# Editing a minibinder against a Fictibacillus DUF1093 protein

The target is a DUF1093 domain-containing protein from Fictibacillus.

Target sequence: MIKIYLHLYSKGEDHGDAGYYEFQTVPSQGEYLTDNKNLYKVEMVIHAPGNDSAAAEIFAVKVDLEEELSENIS

Starting binder: ESLEELESEIRYLERVLRLAERKEREHARRAAAGGPDARRAARKARFFRDIAKALRDLLRTYRREYERARRQQ

Predicted complex (target, then binder):
Amino acid sequence: MIKIYLHLYSKGEDHGDAGYYEFQTVPSQGEYLTDNKNLYKVEMVIHAPGNDSAAAEIFAVKVDLEEELSENIS
Amino acid sequence: ESLEELESEIRYLERVLRLAERKEREHARRAAAGGPDARRAARKARFFRDIAKALRDLLRTYRREYERARRQQ
Repeated sequence: MIKIYLHLYSKGEDHGDAGYYEFQTVPSQGEYLTDNKNLYKVEMVIHAPGNDSAAAEIFAVKVDLEEELSENIS
Repeated sequence: ESLEELESEIRYLERVLRLAERKEREHARRAAAGGPDARRAARKARFFRDIAKALRDLLRTYRREYERARRQQ
């Protein structure tokens, strides 16, 4: 397991929830994450190979499923 | 959240998951055909694959909550 410092934001918020999570691999930009009943998209990954507290810091923004689908359905 | 609401959300997510799985196959076939839009089709196939994976994770959470709530009644 890899420890990640993850920031989860909703649209229009200038402050999100942050915390440590464990992943099998470091998520990449553009991947989707779920937390509780919400869907997030990874916007930025900052790798921190010298940081013992977390191997990376990740910023993800809550997405609306129907908006994501409408951009790609055709 | 009530059992009825959870069930409604589960049915909705299942419908979207089936759509995403179908679209993944459709775009994967277009990408394999090698036509002028093969790169775009490959990108769309990957999108629907990734969204389907996320939907399966969401469904696991919703189904777990539904069963927990049902057993408490």

Every structure and binding outcome here is computed, not measured.

## Mutant 1: D50Q

The starting binder is our first template, the design to beat. Its D50, in helix 2, only grazes target Y32. Carrying D50Q, the binder is predicted to bind more readily.

Q50 rests against target E31, probably a better neighbor for a neutral amide than for another acid. Binder V16 also shifts from target L65 to L69, and binder K23 loses its hydrogen bond to the backbone of target I73. This mutant becomes the template.

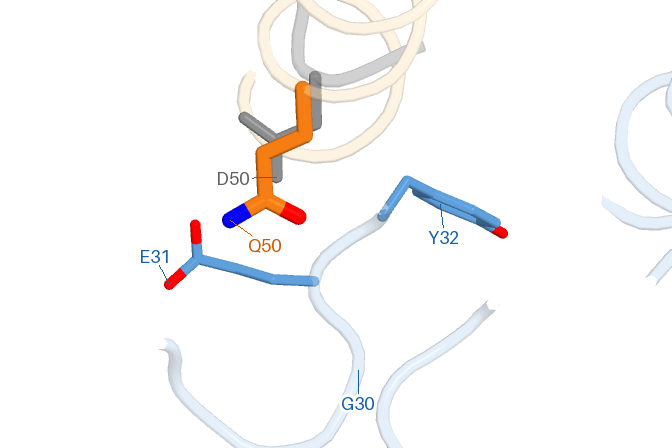
D50Q, with the old side chain in gray, the new one in orange and target G30, E31 and Y32 in blue. In every panel, a dashed line is a polar contact in that particular model; a bond that most other predictions lack is treated as absent in the text.

## Mutant 2: F47V

Binder F47, in helix 2, lays its ring against target Y32, L69 and N72. All told, the F47V mutant is predicted to bind far more weakly than the template.

No reliable bound arrangement emerges, so there are no new contacts to read. Valine is presumably too short to cover the surface that the ring spans.

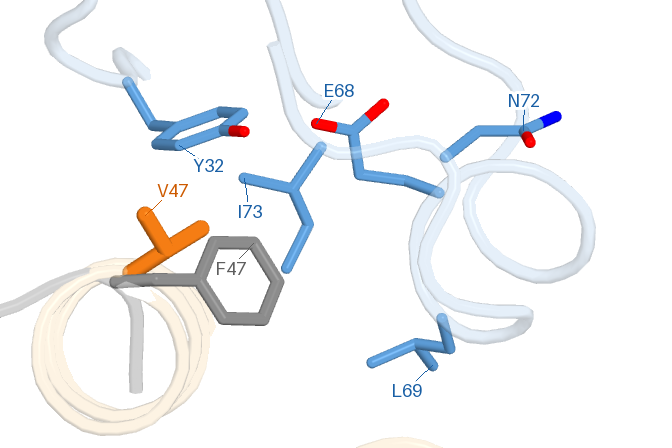
F47V beside target Y32, L69 and N72.

## Mutant 3: K44F

In helix 2, binder K44 donates a hydrogen bond to the backbone of target N72. With K44F, the binder is expected to hold the target much less firmly.

F44 merely brushes N72, and binder L19 and K23 both lose target I73. A phenyl ring cannot replace the hydrogen bond, which may help keep the target's C-terminal end in place.

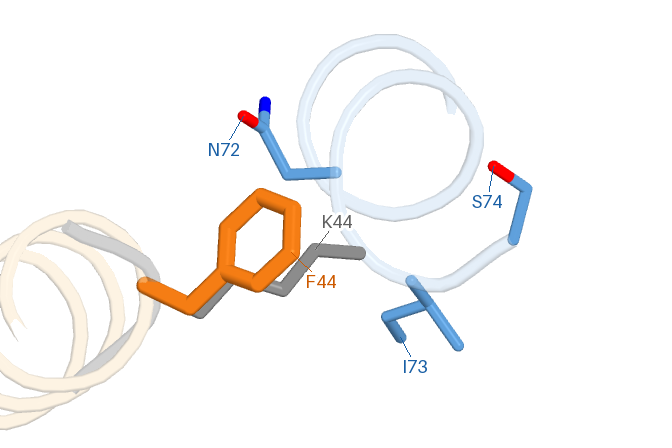
K44F beside target N72, I73 and S74.

## Mutant 4: E65R

Binder E65, late in helix 2, lies against target K37 and forms a salt bridge with it. The E65R mutant is modelled as a far weaker binder than the template.

It cannot be placed on the target with confidence. The likely cause is charge reversal, which turns attraction to the lysine into repulsion.

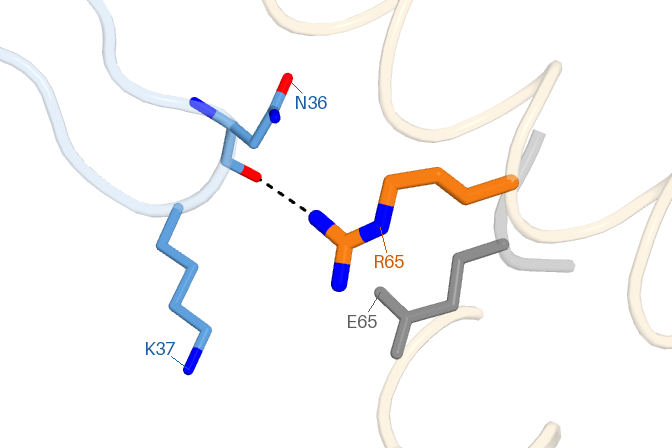
E65R near target N36 and K37.

## Mutant 5: V16A

Binder V16, in helix 1, makes a hydrophobic contact with target L69. Predicted affinity following V16A turns out much lower.

A16 scarcely reaches target L65 and L69. Binder Y12 gives up its hydrogen bond to target E66 and meets L65, while binder L19 and F48 pick up target L69. Binder L19 and K23 lose target I73. The smaller side chain seems to leave a gap that this rearrangement cannot make up for.

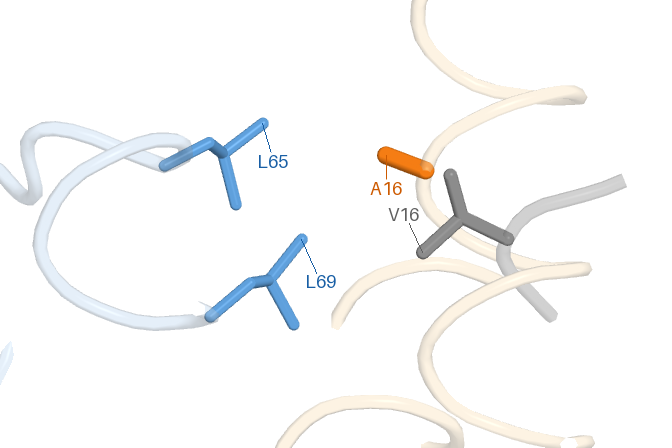
V16A facing target L65 and L69.

## Mutant 6: F47Q

This edit puts a polar amide where binder F47 meets target Y32, L69 and N72. In the F47Q mutant, computed recognition of the target is far poorer.

Q47 hydrogen-bonds to target Y32 and E68 and touches I73. Binder L19 and K23 leave I73 for target L69 and E71 respectively, binder F48 gains L69, and binder Y12 loses its bond to target E66. The new polar contacts apparently do not replace a broad nonpolar ring.

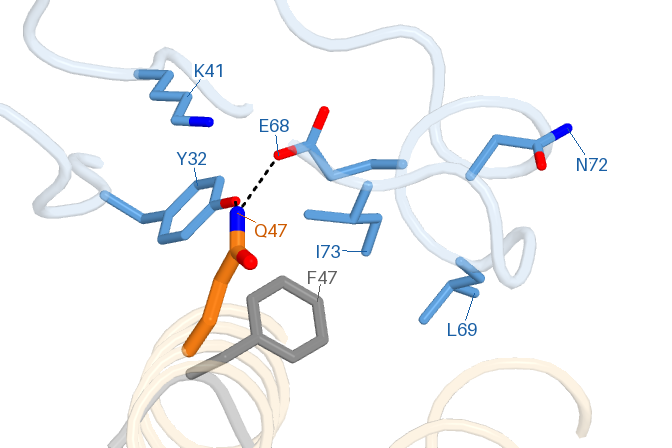
F47Q among target Y32, E68, L69, N72 and I73.

## Mutant 7: K23A

Binder K23, in helix 1, leans on target I73. Given K23A, the binder is predicted to engage the target less readily.

A23 makes no lasting contact. Binder L19 and F48 also lose I73, and binder V16 loses target L69. Lysine's long hydrocarbon stem probably serves as part of this hydrophobic cluster.

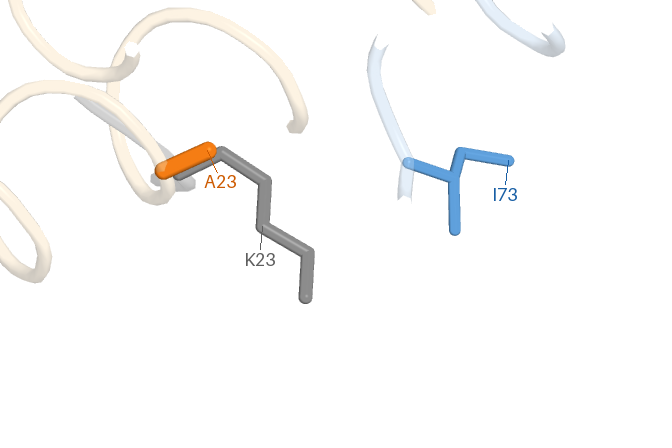
K23A next to target I73.

## Mutant 8: I51F

Binder I51, in helix 2, sits against target Y32 and L65. Overall, the I51F mutant is expected to bind more weakly.

F51 keeps both partners and adds target L69, while binder Y12 and V16 gain target L65. Binder F47, however, loses L69. The larger ring may crowd its neighbors, so added contacts need not mean a better fit.

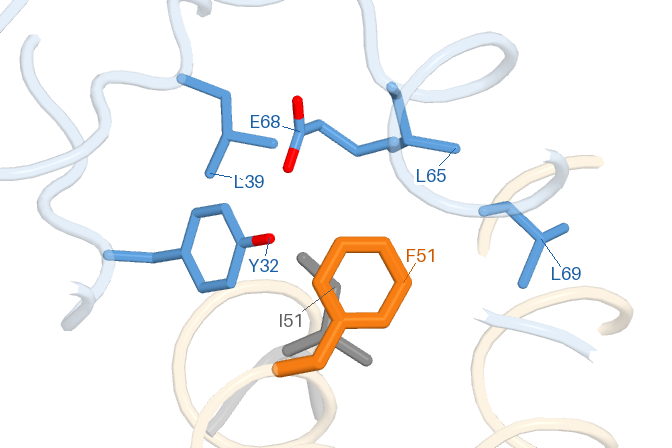
I51F among target Y32, L65 and L69.

## Mutant 9: R68E

Binder R68, near the end of helix 2, has no persistent partner on the target. With R68E, the modelled binder holds the target about as firmly.

The glutamate finds no partner either, which likely explains why this charge reversal is tolerated. The template keeps R68.

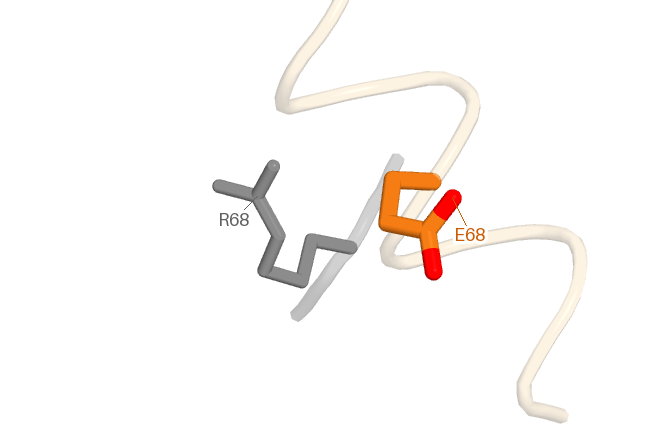
R68E, with no target residue close enough to draw.

## Mutant 10: L55I

Binder L55, midway along helix 2, contacts target L65. The L55I mutant is predicted to be a stronger binder than the template.

I55 touches the same leucine, and binder F47 loses target L69. The contacts do not explain the gain, though isoleucine's earlier branch point may fit the surface more closely. The template now carries D50Q and L55I.

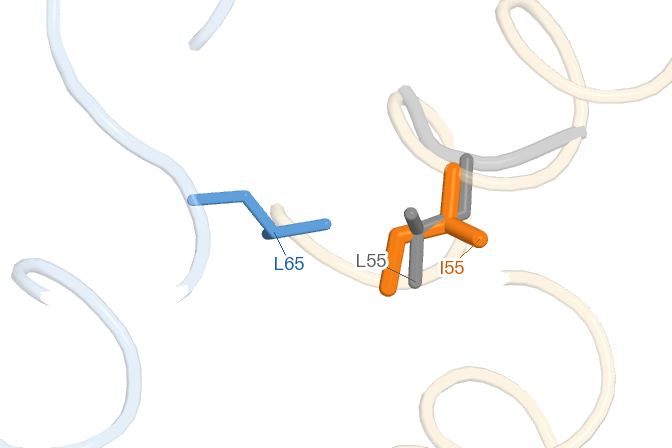
L55I facing target L65.

## Mutant 11: F48L

Binder F48, in helix 2, covers target N72 and I73. Computed affinity after F48L comes out lower.

L48 retains I73 but loses N72, and binder K44 loses its hydrogen bond to that residue's backbone. Although binder I51 gains target L69, leucine seems too small to support the target's C-terminal end as the ring does.

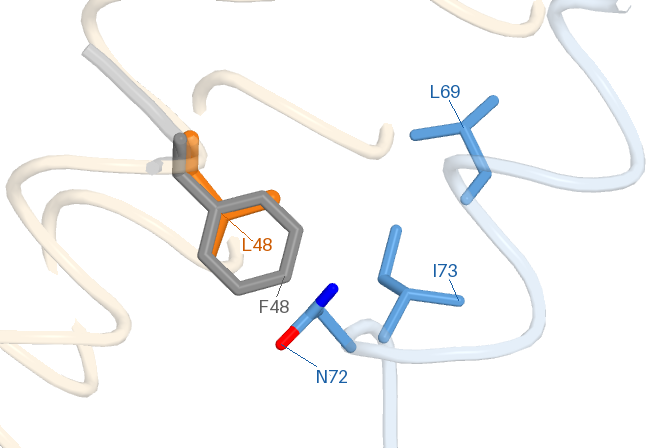
F48L near target L69, N72 and I73.

## Mutant 12: D57F

Binder D57, in helix 2, lies against target T34. In the D57F mutant, predicted recognition of the target is poorer.

F57 still touches T34, so the contacts offer no explanation. One possibility is that the ring stays largely exposed to water, where aspartate is more comfortable.

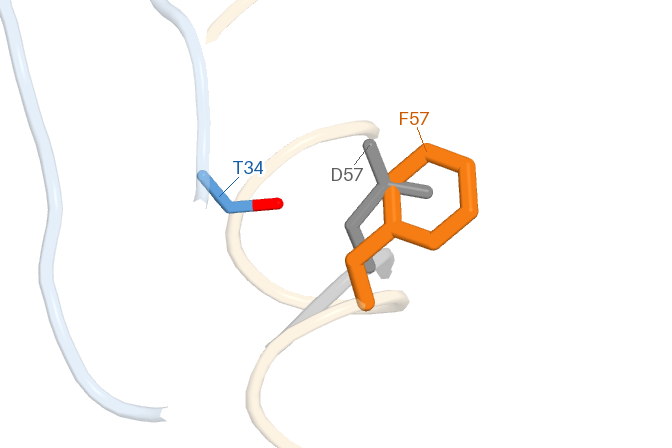
D57F beside target T34.

## Mutant 13: E1K

Binder E1, in the N-terminal loop, forms a salt bridge with target K37. Bearing E1K, the binder is expected to bind less readily.

The bridge disappears, and K1 only skims K37. As at binder position 65, a positive charge appears ill suited to this target lysine.

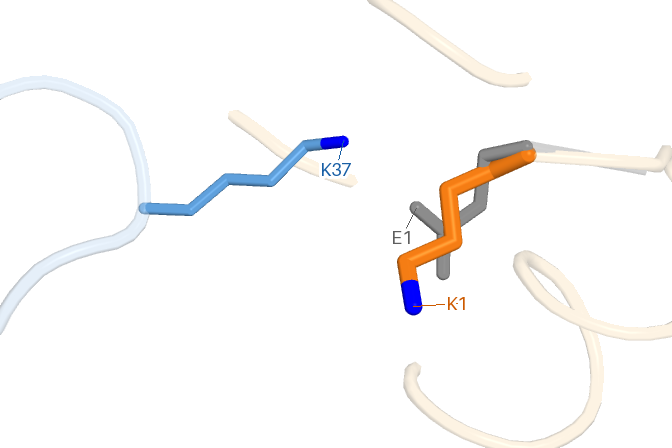
E1K near target K37.

## Mutant 14: F47Y

In the current template, binder F47 touches target Y32 and N72, and this edit adds a hydroxyl to its ring. All told, the F47Y mutant is modelled as binding far more weakly.

Y47 turns to target E68, hydrogen-bonding to its side chain and backbone. Binder K23 and H27 engage target E71, and binder F48 gains target L69. Meanwhile, binder L19 and K23 lose target I73, and binder K44 loses its bond to target N72. Like glutamine, tyrosine may draw the interface into a poorer arrangement to satisfy its polar group.

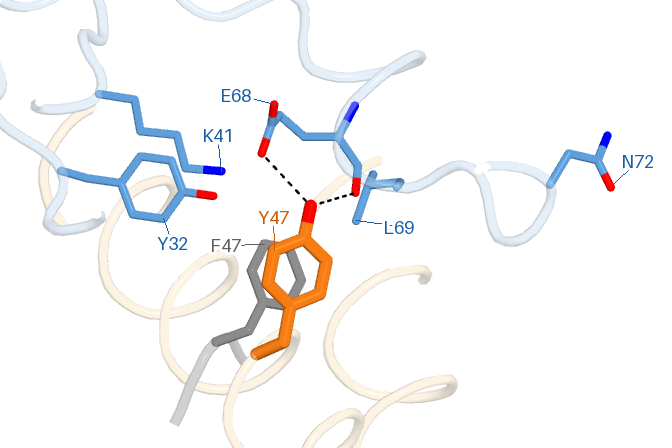
F47Y among target Y32, E68, L69 and N72.

## Mutant 15: E1D

This edit shortens binder E1, a salt-bridge partner of target K37, by one carbon. With E1D, the binder is predicted to hold on about as firmly.

D1 keeps the bridge. Taken with E1K, this suggests that charge matters more than length here. The template retains E1.

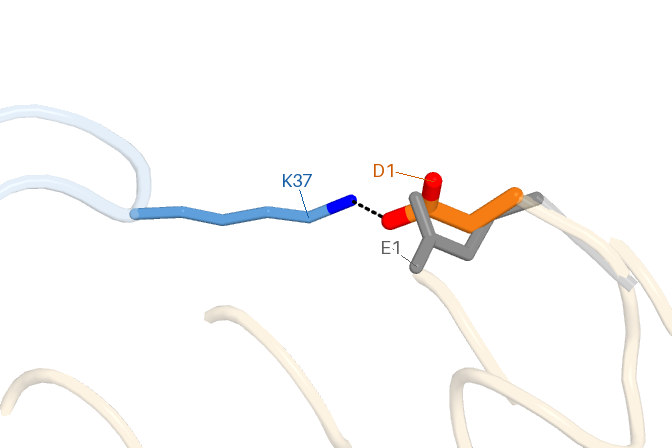
E1D near target K37.

## Mutant 16: R40Q

Binder R40, in helix 2, makes only glancing contact with target S74. The R40Q mutant is essentially no different from the template in computed binding.

Q40 has no stable partner, suggesting that the original contact contributes little. The edit is not carried forward.

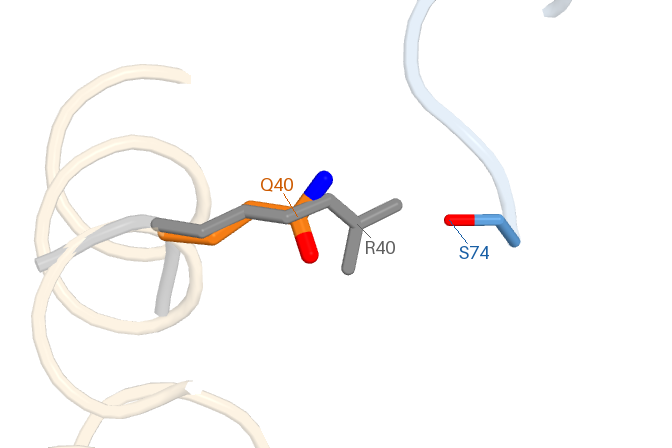
R40Q near target S74.

## Mutant 17: L58R

Binder L58, in helix 2, nestles against target T34 and K37. Predicted affinity following L58R turns out far lower.

No trustworthy complex emerges. Arginine probably fits poorly because it puts a long, positive side chain in a snug site beside the target's lysine.

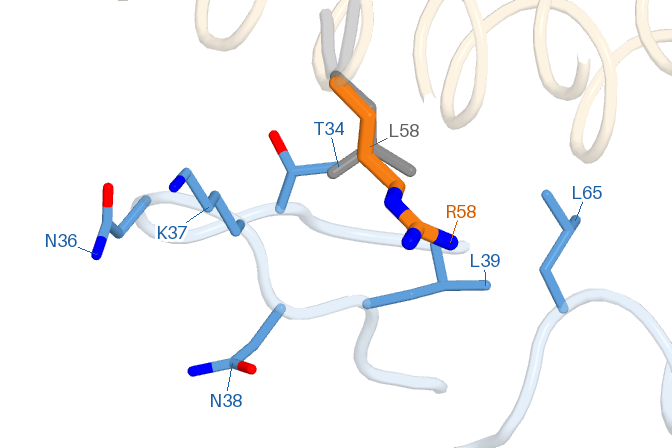
L58R laid onto the template's pose, near target T34, K37 and L39.

## The resulting design

The best design carries D50Q and L55I. It is predicted to bind far better than the starting binder, and its interface is modelled with confidence.

Final binder: ESLEELESEIRYLERVLRLAERKEREHARRAAAGGPDARRAARKARFFRQIAKAIRDLLRTYRREYERARRQQ

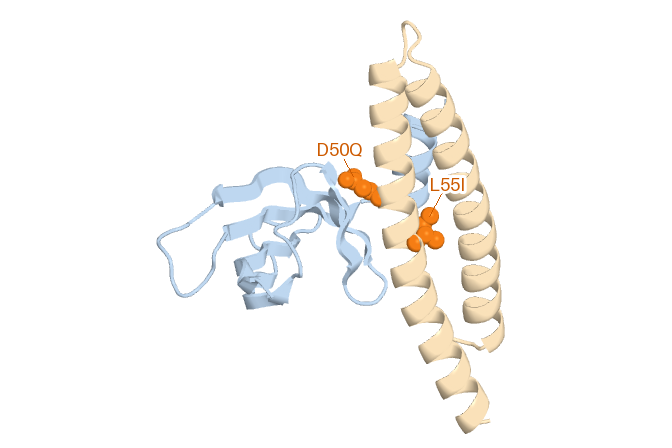
The final complex, with the target in pale blue, the binder in pale orange and the edited side chains Q50 and I55 as orange spheres.

## What this target wants from a binder

The predictions favor closely fitted nonpolar side chains against target Y32, L65, L69, N72 and I73. On the binder, that means phenylalanine at 47 and 48, valine at 16 and isoleucine at 51 and 55, flanked by L19 and the long stem of K23. Position 47 is demanding, since valine, glutamine and even tyrosine all bring large predicted losses.

Around target K37, the predictions favor acids at binder positions 1 and 65, with either acid serving at 1, and leucine at 58. Elsewhere they prefer binder K44 as a donor to the target backbone, neutral Q50 beside target E31, and aspartate over phenylalanine at binder position 57.

They argue against new positive charges near target K37, smaller side chains at binder positions 16, 23 and 48, and phenylalanine at 44 or 51. Binder positions 40 and 68, which make little or no contact, tolerate the edits tried.